# Reshaping a nanobody against a YdhG-like protein

The target is a YdhG-like domain-containing protein from Alphaproteobacteria.

Target sequence: MGKTVDDYISGLPAWQASAAQALRADILATGEVVEAMKWGHPVFEAGGPVCLIKAFPKWMTFGFWRGVELKDLDARLGGDNPKMAFIKLSEGEAISAADVARLVRAGVALNREKGDPLKAK

Starting nanobody, numbered sequentially along the chain: EVQLVESGGGLVQAGGSLRLSCAASGFTVSSYMMTWYRQAPGKEREWVAAIFSSGSTNYADSVKGRFTISRDNSKNTVYLQMNSLKPEDTAVYYCNVIAKSSSGRFRPYWGQGTQVTVSS

Structure prediction before any mutation:
């Protein structure tokens, strides 16, 4: 994989590029995760994947591998996956830096407690 | 070690022009996405324009056609040319990069900002 997160963002429409960069900045500002490109989109890891950013034609998502366990922290987390949950963002919607930091730190803490979500229960 | 220093702000009449500069040190500007943001009093920080390592650019709709982001790699400096300025462009303008820190992890870096005031 030769594509960088900068490269991914460079291919997005302006509103998604701005939203993705803002989320990325807030996620990385925690100082607790490492960014990578995996499965065609940005992934942020600490002892395994924690969260992701993914753009779709009309919206984008901020998703968490252990997101079902995080639903009590943020009601915007949704979806039908038994472990993952996602916040859907349309044009003009945003998540505060404080909310991003709280969710990311909680996701990191879960990986520290329970291990890599791709290999742990 | 990463530093960003904005300059070129000031007071200008509506319809006028300013060029902002973002002098960078501790990294090569052509290696990363470089972004201008702005923040008006009482408002959230707003993305304005970006230039990617490839040289391609993106703009917020509110400035498209009036603002141009560019860079001079020999001076390691990014510019924001602002034409046809409007009072709503009044804000502190910030340069931003997401680059590796001394720990080897990516993190966001911001300059101190430069004030642009557009009088009607």
């Amino acid at each position: 994989m030769g594509k960088t997160v900068d490269d991914y963002i460079s291919g997005l429409p302006a509103w998604q590029a701005s939203a993705a960069q803002a989320l990325r900045a807030d996620i990385l500002a925690t100082g607790e995760v490492v960014e990578a490109m995996k499965w065609g989109h940005p992934v942020f890891e600490a002892g395994g994947p924690v969260c992701l950013i993914k753009a779709f034609p009309k919206w984008m998502t901020f998703g968490f591998w252990r997101g079902v366990e995080l639903k009590d922290l943020d009601a915007r987390l949704g979806g039908d996956n038994p472990k993952m949950a996602f916040i859907k963002l349309s044009e003009g919607e945003a998540i505060s830096a404080a909310d991003v930091a709280r969710l990311v730190r909680a996701g990191v803490a879960l990986n520290r407690e329970k291990g890599d979500p791709l290999k742990a229960k | 070690e990463v530093q960003l220093v904005e300059s070129g702000g000031g007071l200008v009449q509506a319809g006028g022009s300013l060029r902002l500069s973002c002098a960078a040190s501790g990294f090569t500007v052509s290696s990363y996405m470089m972004t201008w943001y702005r923040q008006a009093p009482g408002k959230e920080r707003e993305w304005v324009a970006a230039i990617f390592s490839s040289g391609s650019t993106n703009y917020a709709d509110s400035v498209k056609g009036r603002f141009t982001i560019s860079r001079d790699n020999s001076k390691n400096t990014v510019y924001l040319q602002m034409n046809s300025l409007k009072p709503e462009d009044t804000a502190v303008y910030y340069c931003n990069v997401i680059a590796k820190s001394s720990s080897g992890r990516f993190r966001p870096y911001w300059g101190q900002g430069t004030q642009v005031t557009v009088s009607s």

Every structure and binding outcome here is a computational prediction, and none comes from an experiment.

## Round 1: Y32K + I98E

What does Y32K + I98E do to binding? It severely impairs predicted binding, so the starting design remains our reference, the best so far.

In the reference, the binder's I98 in CDR3 rests against Q21, R24 and A25 on a target helix, while Y32 in CDR1 grazes target D6. The variant cannot be placed reliably. Burying a charge in place of isoleucine may be costly, though either substitution could be responsible.

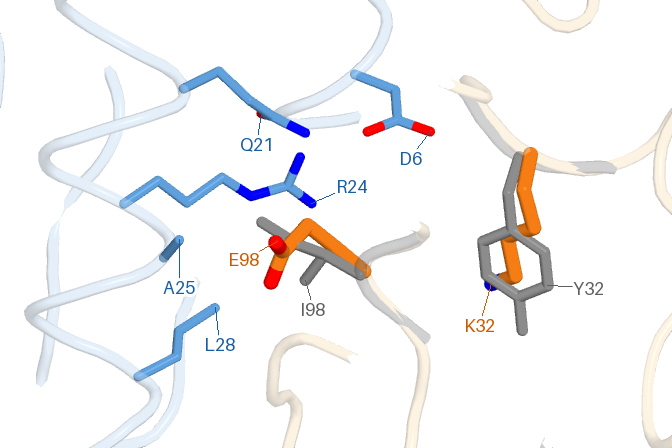
Y32K + I98E is overlaid on the reference pose, with old side chains gray, new ones orange and target D6, Q21, R24, A25 and L28 blue. Throughout, dashed lines are the polar contacts of just the one model drawn; a bond that most other predictions lack is treated as absent in the text.

## Round 2: I98S

Is I98S likely to make the binder stickier? No, it is predicted to be far less sticky.

With this substitution alone, no dependable binding arrangement emerges. Serine is small and polar, and probably cannot cover target A25 and the carbon stems of Q21 and R24 as isoleucine does.

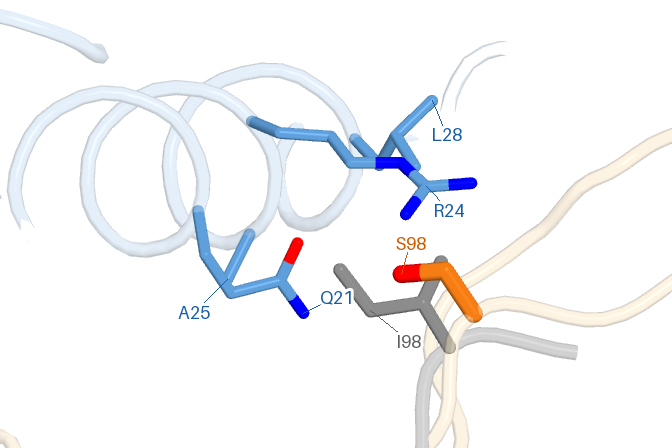
I98S is shown beside target Q21, R24, A25 and L28.

## Round 3: I98W + P108M

Should we expect I98W + P108M to leave binding intact, or change it? Expect a change, much for the worse.

The binder's P108, also in CDR3, lies along the same helix as I98 does, against target A25, L28 and A29. Both replacements are hydrophobic, yet the variant's placement is uncertain, suggesting that shape matters as well as greasiness.

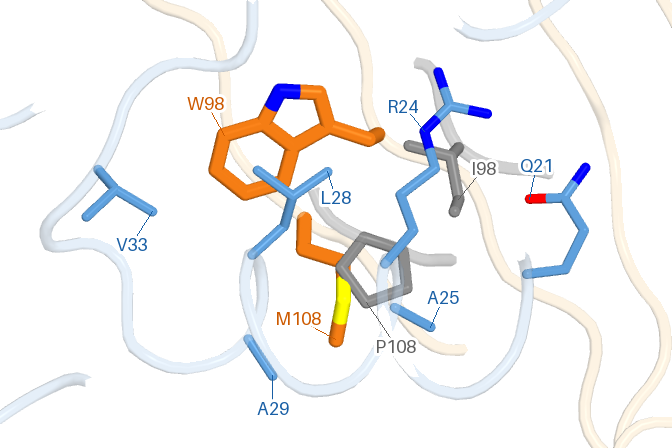
I98W + P108M is shown with target Q21, R24, A25, L28, A29 and V33.

## Round 4: T35D + I98M

Does T35D + I98M raise, lower or preserve binding? It lowers computed binding sharply.

The binder's T35 in CDR1 brushes target Q21, which I98 also contacts. The variant yields no trustworthy complex. Aspartate may put charge in a sheltered spot, or flexible methionine may fit less well than branched isoleucine.

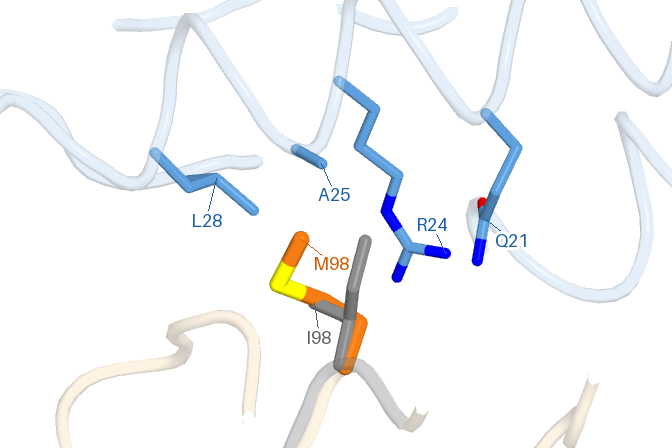
I98M is overlaid on the reference pose near target Q21, R24, A25 and L28.

## Round 5: N58Y + R105E

How does binding fare with N58Y + R105E? It is predicted to suffer greatly.

The binder's N58 in CDR2 sits against target A14, and R105 in CDR3 hydrogen-bonds to the backbone of target G31, in a loop. Tyrosine needs more room, and glutamate cannot donate that bond. With no reliable model of the bound variant, both explanations remain tentative.

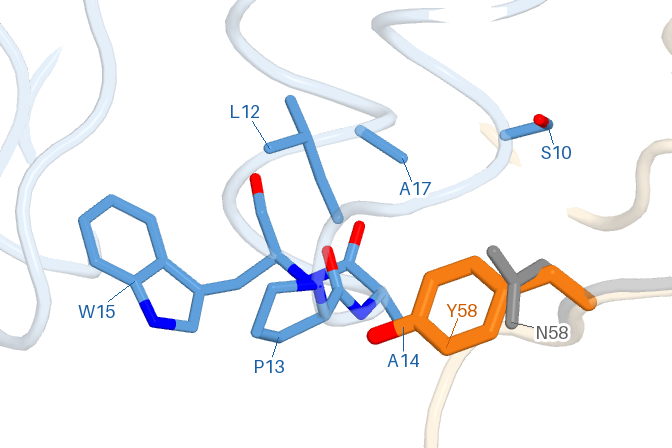
N58Y is overlaid on the reference pose near target S10, L12, P13, A14, W15 and A17.

## Round 6: F52A + P108L

Would F52A + P108L give a stickier binder? No, its modelled grip is much weaker.

The ring of F52 in the binder's CDR2 covers target I9 and S10, and alanine removes that ring. Leucine at 108 gives up proline's compact rigidity beside target A25, L28 and A29. Either loss could explain why the variant finds no convincing fit.

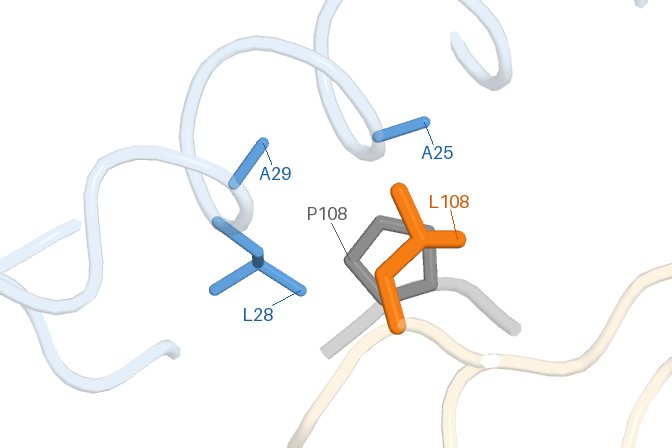
P108L is shown beside target A25, L28 and A29.

## Round 7: I98Y + F106L

Will I98Y + F106L leave binding as it is, or alter it? The prediction is a large change for the worse.

The binder's F106 in CDR3 leans on E35 in a target strand, while I98 meets the helix. How the variant would sit is unclear. Tyrosine may crowd the helix, although the loss of the ring at 106 could also contribute.

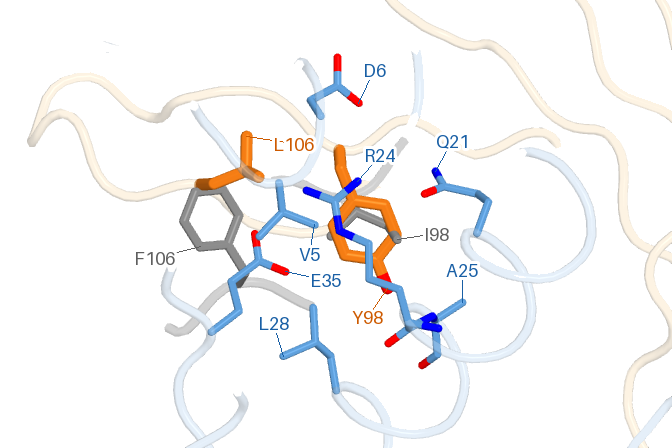
I98Y + F106L is shown with target residues including Q21, R24, A25, L28 and E35.

## Round 8: T35Y

Does T35Y strengthen, weaken or maintain binding? It greatly weakens predicted binding, and the starting design is still the reference.

The binder's T35 makes only glancing contact with target Q21, yet tyrosine here is enough to leave the complex ill-defined. A light contact need not mean spare room, and the large ring probably does not fit.

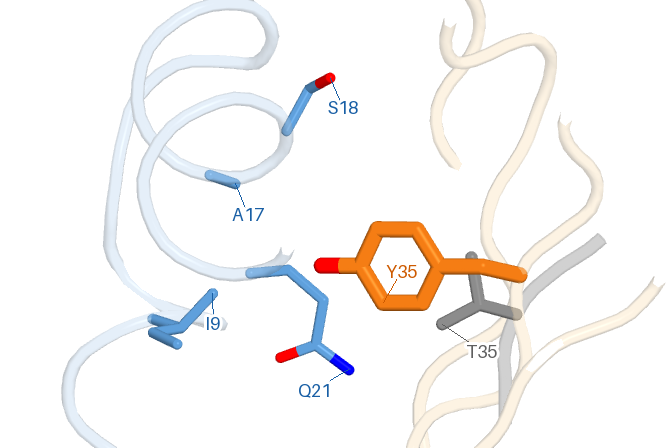
T35Y is shown with target I9, A17, S18 and Q21.

## Round 9: R105Q

What is the effect of R105Q on binding? Predicted binding improves, and this variant becomes the reference.

Arginine's hydrogen bond to the target's G31 backbone gives way to glutamine lying against V34 on the target strand. Elsewhere, the binder's R45 gains a salt bridge with target D26. A shorter, neutral side chain may let the binder settle more comfortably.

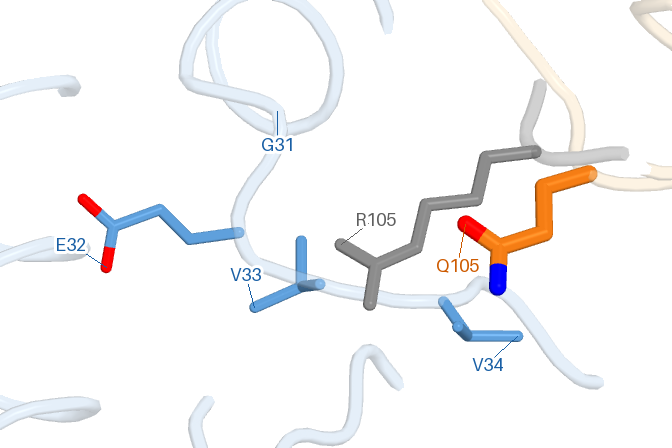
R105Q is shown beside target G31, E32, V33 and V34.

## Round 10: T35I + N58F

Is T35I + N58F likely to tighten the binder's hold? No, the computed hold is far looser, so the reference stays.

The binder's I35 now presses against target Q21, and F58 reaches target A17 as well as A14. A close approach of like charges, binder D61 and target E91, also disappears. These seemingly helpful changes do not explain the result.

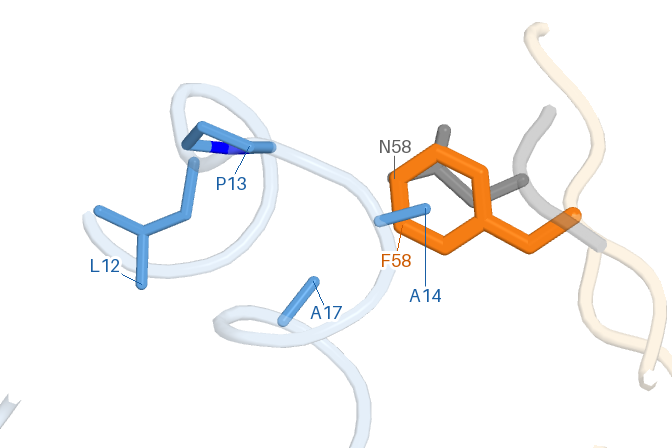
N58F is shown with target L12, P13, A14 and A17.

## Round 11: Y59V + I98Y

Should Y59V + I98Y leave binding untouched, or shift it? Expect a steep shift downward.

In the reference, Y59 in CDR2 skims target A14, and I98 meets target R24 and A25. The variant has no well-defined position on the target. Tyrosine at 98 is again a suspect, as in round 7, but neither round isolates it.

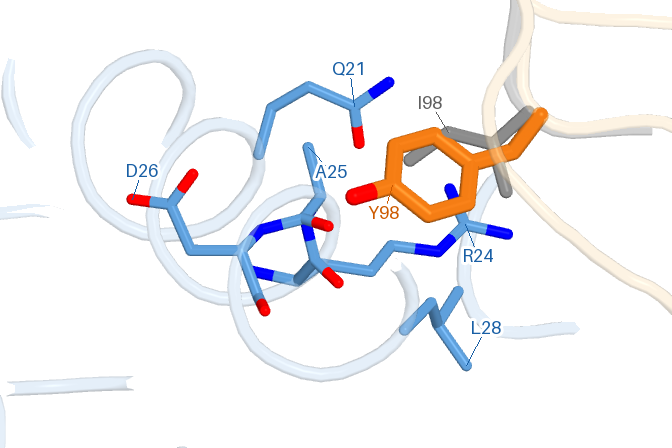
I98Y is overlaid on the reference pose near target Q21, R24, A25, D26 and L28.

## Round 12: M33R + F52E

Does M33R + F52E increase, reduce or preserve binding? It reduces modelled binding drastically.

The binder's M33 in CDR1 nestles against target I9 and Q21 and makes a backbone hydrogen bond to target D6. Binder F52 also covers I9. The variant cannot be positioned with confidence, plausibly because charged side chains are poor partners for that hydrophobic residue.

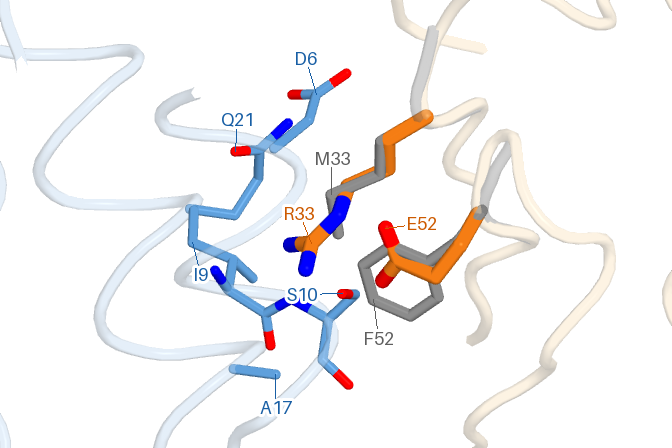
M33R + F52E is overlaid on the reference pose near target D6, I9, S10, A17 and Q21.

## Round 13: S54D + F106K

How does binding respond to S54D + F106K? It is predicted to improve, and both substitutions join R105Q in the reference.

Lysine at 106 keeps phenylalanine's contact with target E35 and adds a salt bridge to it. The gain comes despite the nearby positive charge of target R24 and the loss of binder R45's bridge to target D26. Position 54 in CDR2 has no lasting target contact before or after, so lysine is the likelier cause, though it is not tested alone.

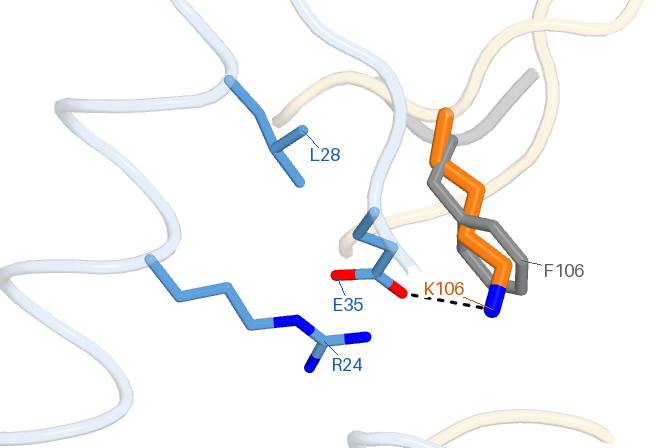
F106K is shown with target R24, L28 and E35.

## Round 14: N96S + S103G

Is N96S + S103G likely to make the binder stickier? Yes, it is predicted to be stickier, and both substitutions are carried forward into the reference.

Both lie in CDR3. Position 96 loses a faint touch on target Q21, and position 103 has no persistent contact in either form. The contacts do not account for the gain, though an effect on loop shape is possible.

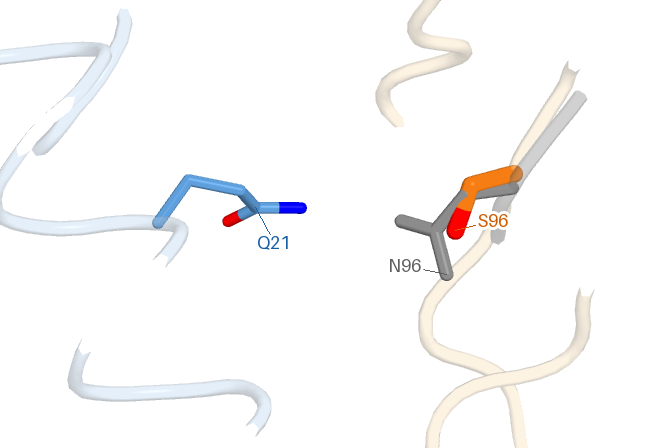
N96S is shown near target Q21.

## Round 15: F52I + N58T

Should we expect F52I + N58T to keep binding intact, or change it? Expect it to become much worse.

Isoleucine at 52 still meets target S10 but loses I9. In the current reference, the binder's N58 hydrogen-bonds to the backbone of target L12 and rests on A14, whereas threonine merely brushes target S10. Both replacements seem to lack the necessary reach.

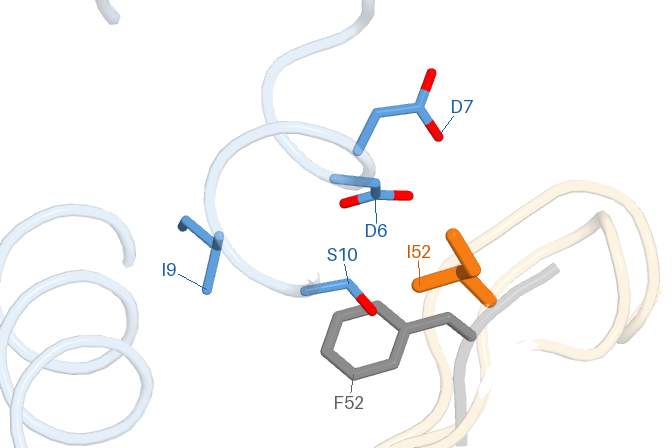
F52I is shown with target D6, D7, I9 and S10.

## Round 16: S53K + R107K

Does S53K + R107K raise, lower or maintain binding? It lowers predicted binding by a wide margin.

The binder's S53 in CDR2 lightly touches target D7, as R107 in CDR3 does target L28, but neither lysine holds a contact. Elsewhere, binder M33 loses its hydrogen bond and packing with target D6, and binder Q105 leaves target V34. Substitutions at the edge can apparently unsettle more central contacts.

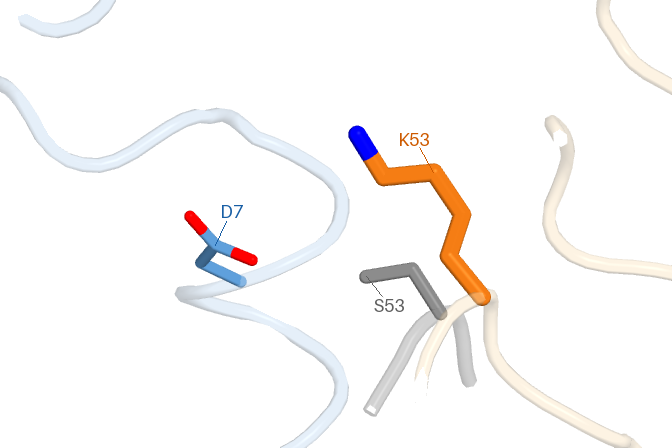
S53K is shown near target D7.

## Round 17: N58F + Y59M

What happens to binding with N58F + Y59M? Computed binding is badly impaired, and the reference stands.

Phenylalanine at 58 contacts target A14, W15 and S18 but gives up the hydrogen bond to target L12. Position 59 loses its slight contact with target A14, and the binder's framework W47 also parts from A14. The ring may displace a better-fitting arrangement, though methionine could share the blame.

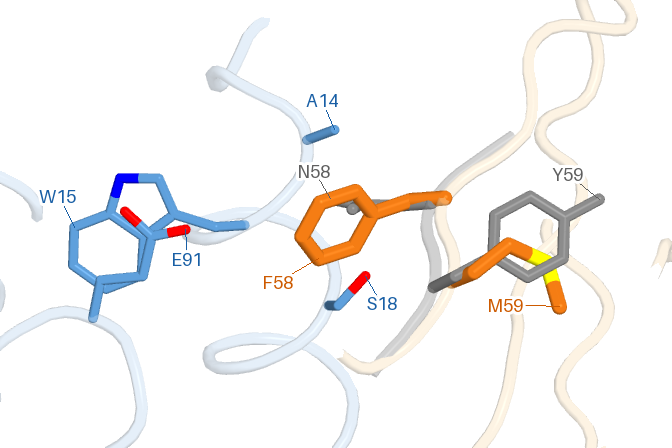
N58F + Y59M is shown with target A14, W15, S18 and E91, with the old binder overlaid on the new pose.

## What this target asks of a binder

The best design carries S54D + N96S + S103G + R105Q + F106K. It is predicted to bind far better than the starting nanobody, and its interface is modelled with confidence.

Final sequence: EVQLVESGGGLVQAGGSLRLSCAASGFTVSSYMMTWYRQAPGKEREWVAAIFSDGSTNYADSVKGRFTISRDNSKNTVYLQMNSLKPEDTAVYYCSVIAKSSGGQKRPYWGQGTQVTVSS

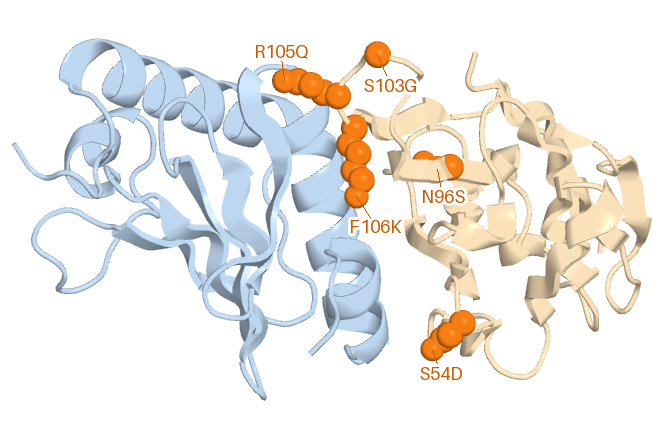
The whole final complex is shown with the target pale blue, the binder pale orange and side chains that differ from the start as orange spheres.

The predictions favor closely fitted hydrophobic side chains against the target's helices. The binder's M33 and F52 cover target I9, with a backbone hydrogen bond from M33 to target D6, and binder W47 lies against target A14 and S18. Branched I98 and compact P108 in CDR3 together cover target R24, A25, L28 and A29.

Around this core, the predictions favor specific polar side chains on the binder: asparagine at 58 to bond with the target's L12 backbone, neutral glutamine at 105 against target V34, and probably lysine at 106 to pair with target E35. Binder D54, S96 and G103 are retained without stable contacts, and their individual contributions are unknown.

The clearest things to avoid in the binder are serine at 98 and tyrosine at 35, each highly damaging to predicted binding on its own. Paired substitutions also argue, less directly, against charge at 33, 52 or 98, aromatic rings at 58 or 98, shrinking F52, replacing P108, and placing lysines at 53 and 107 together.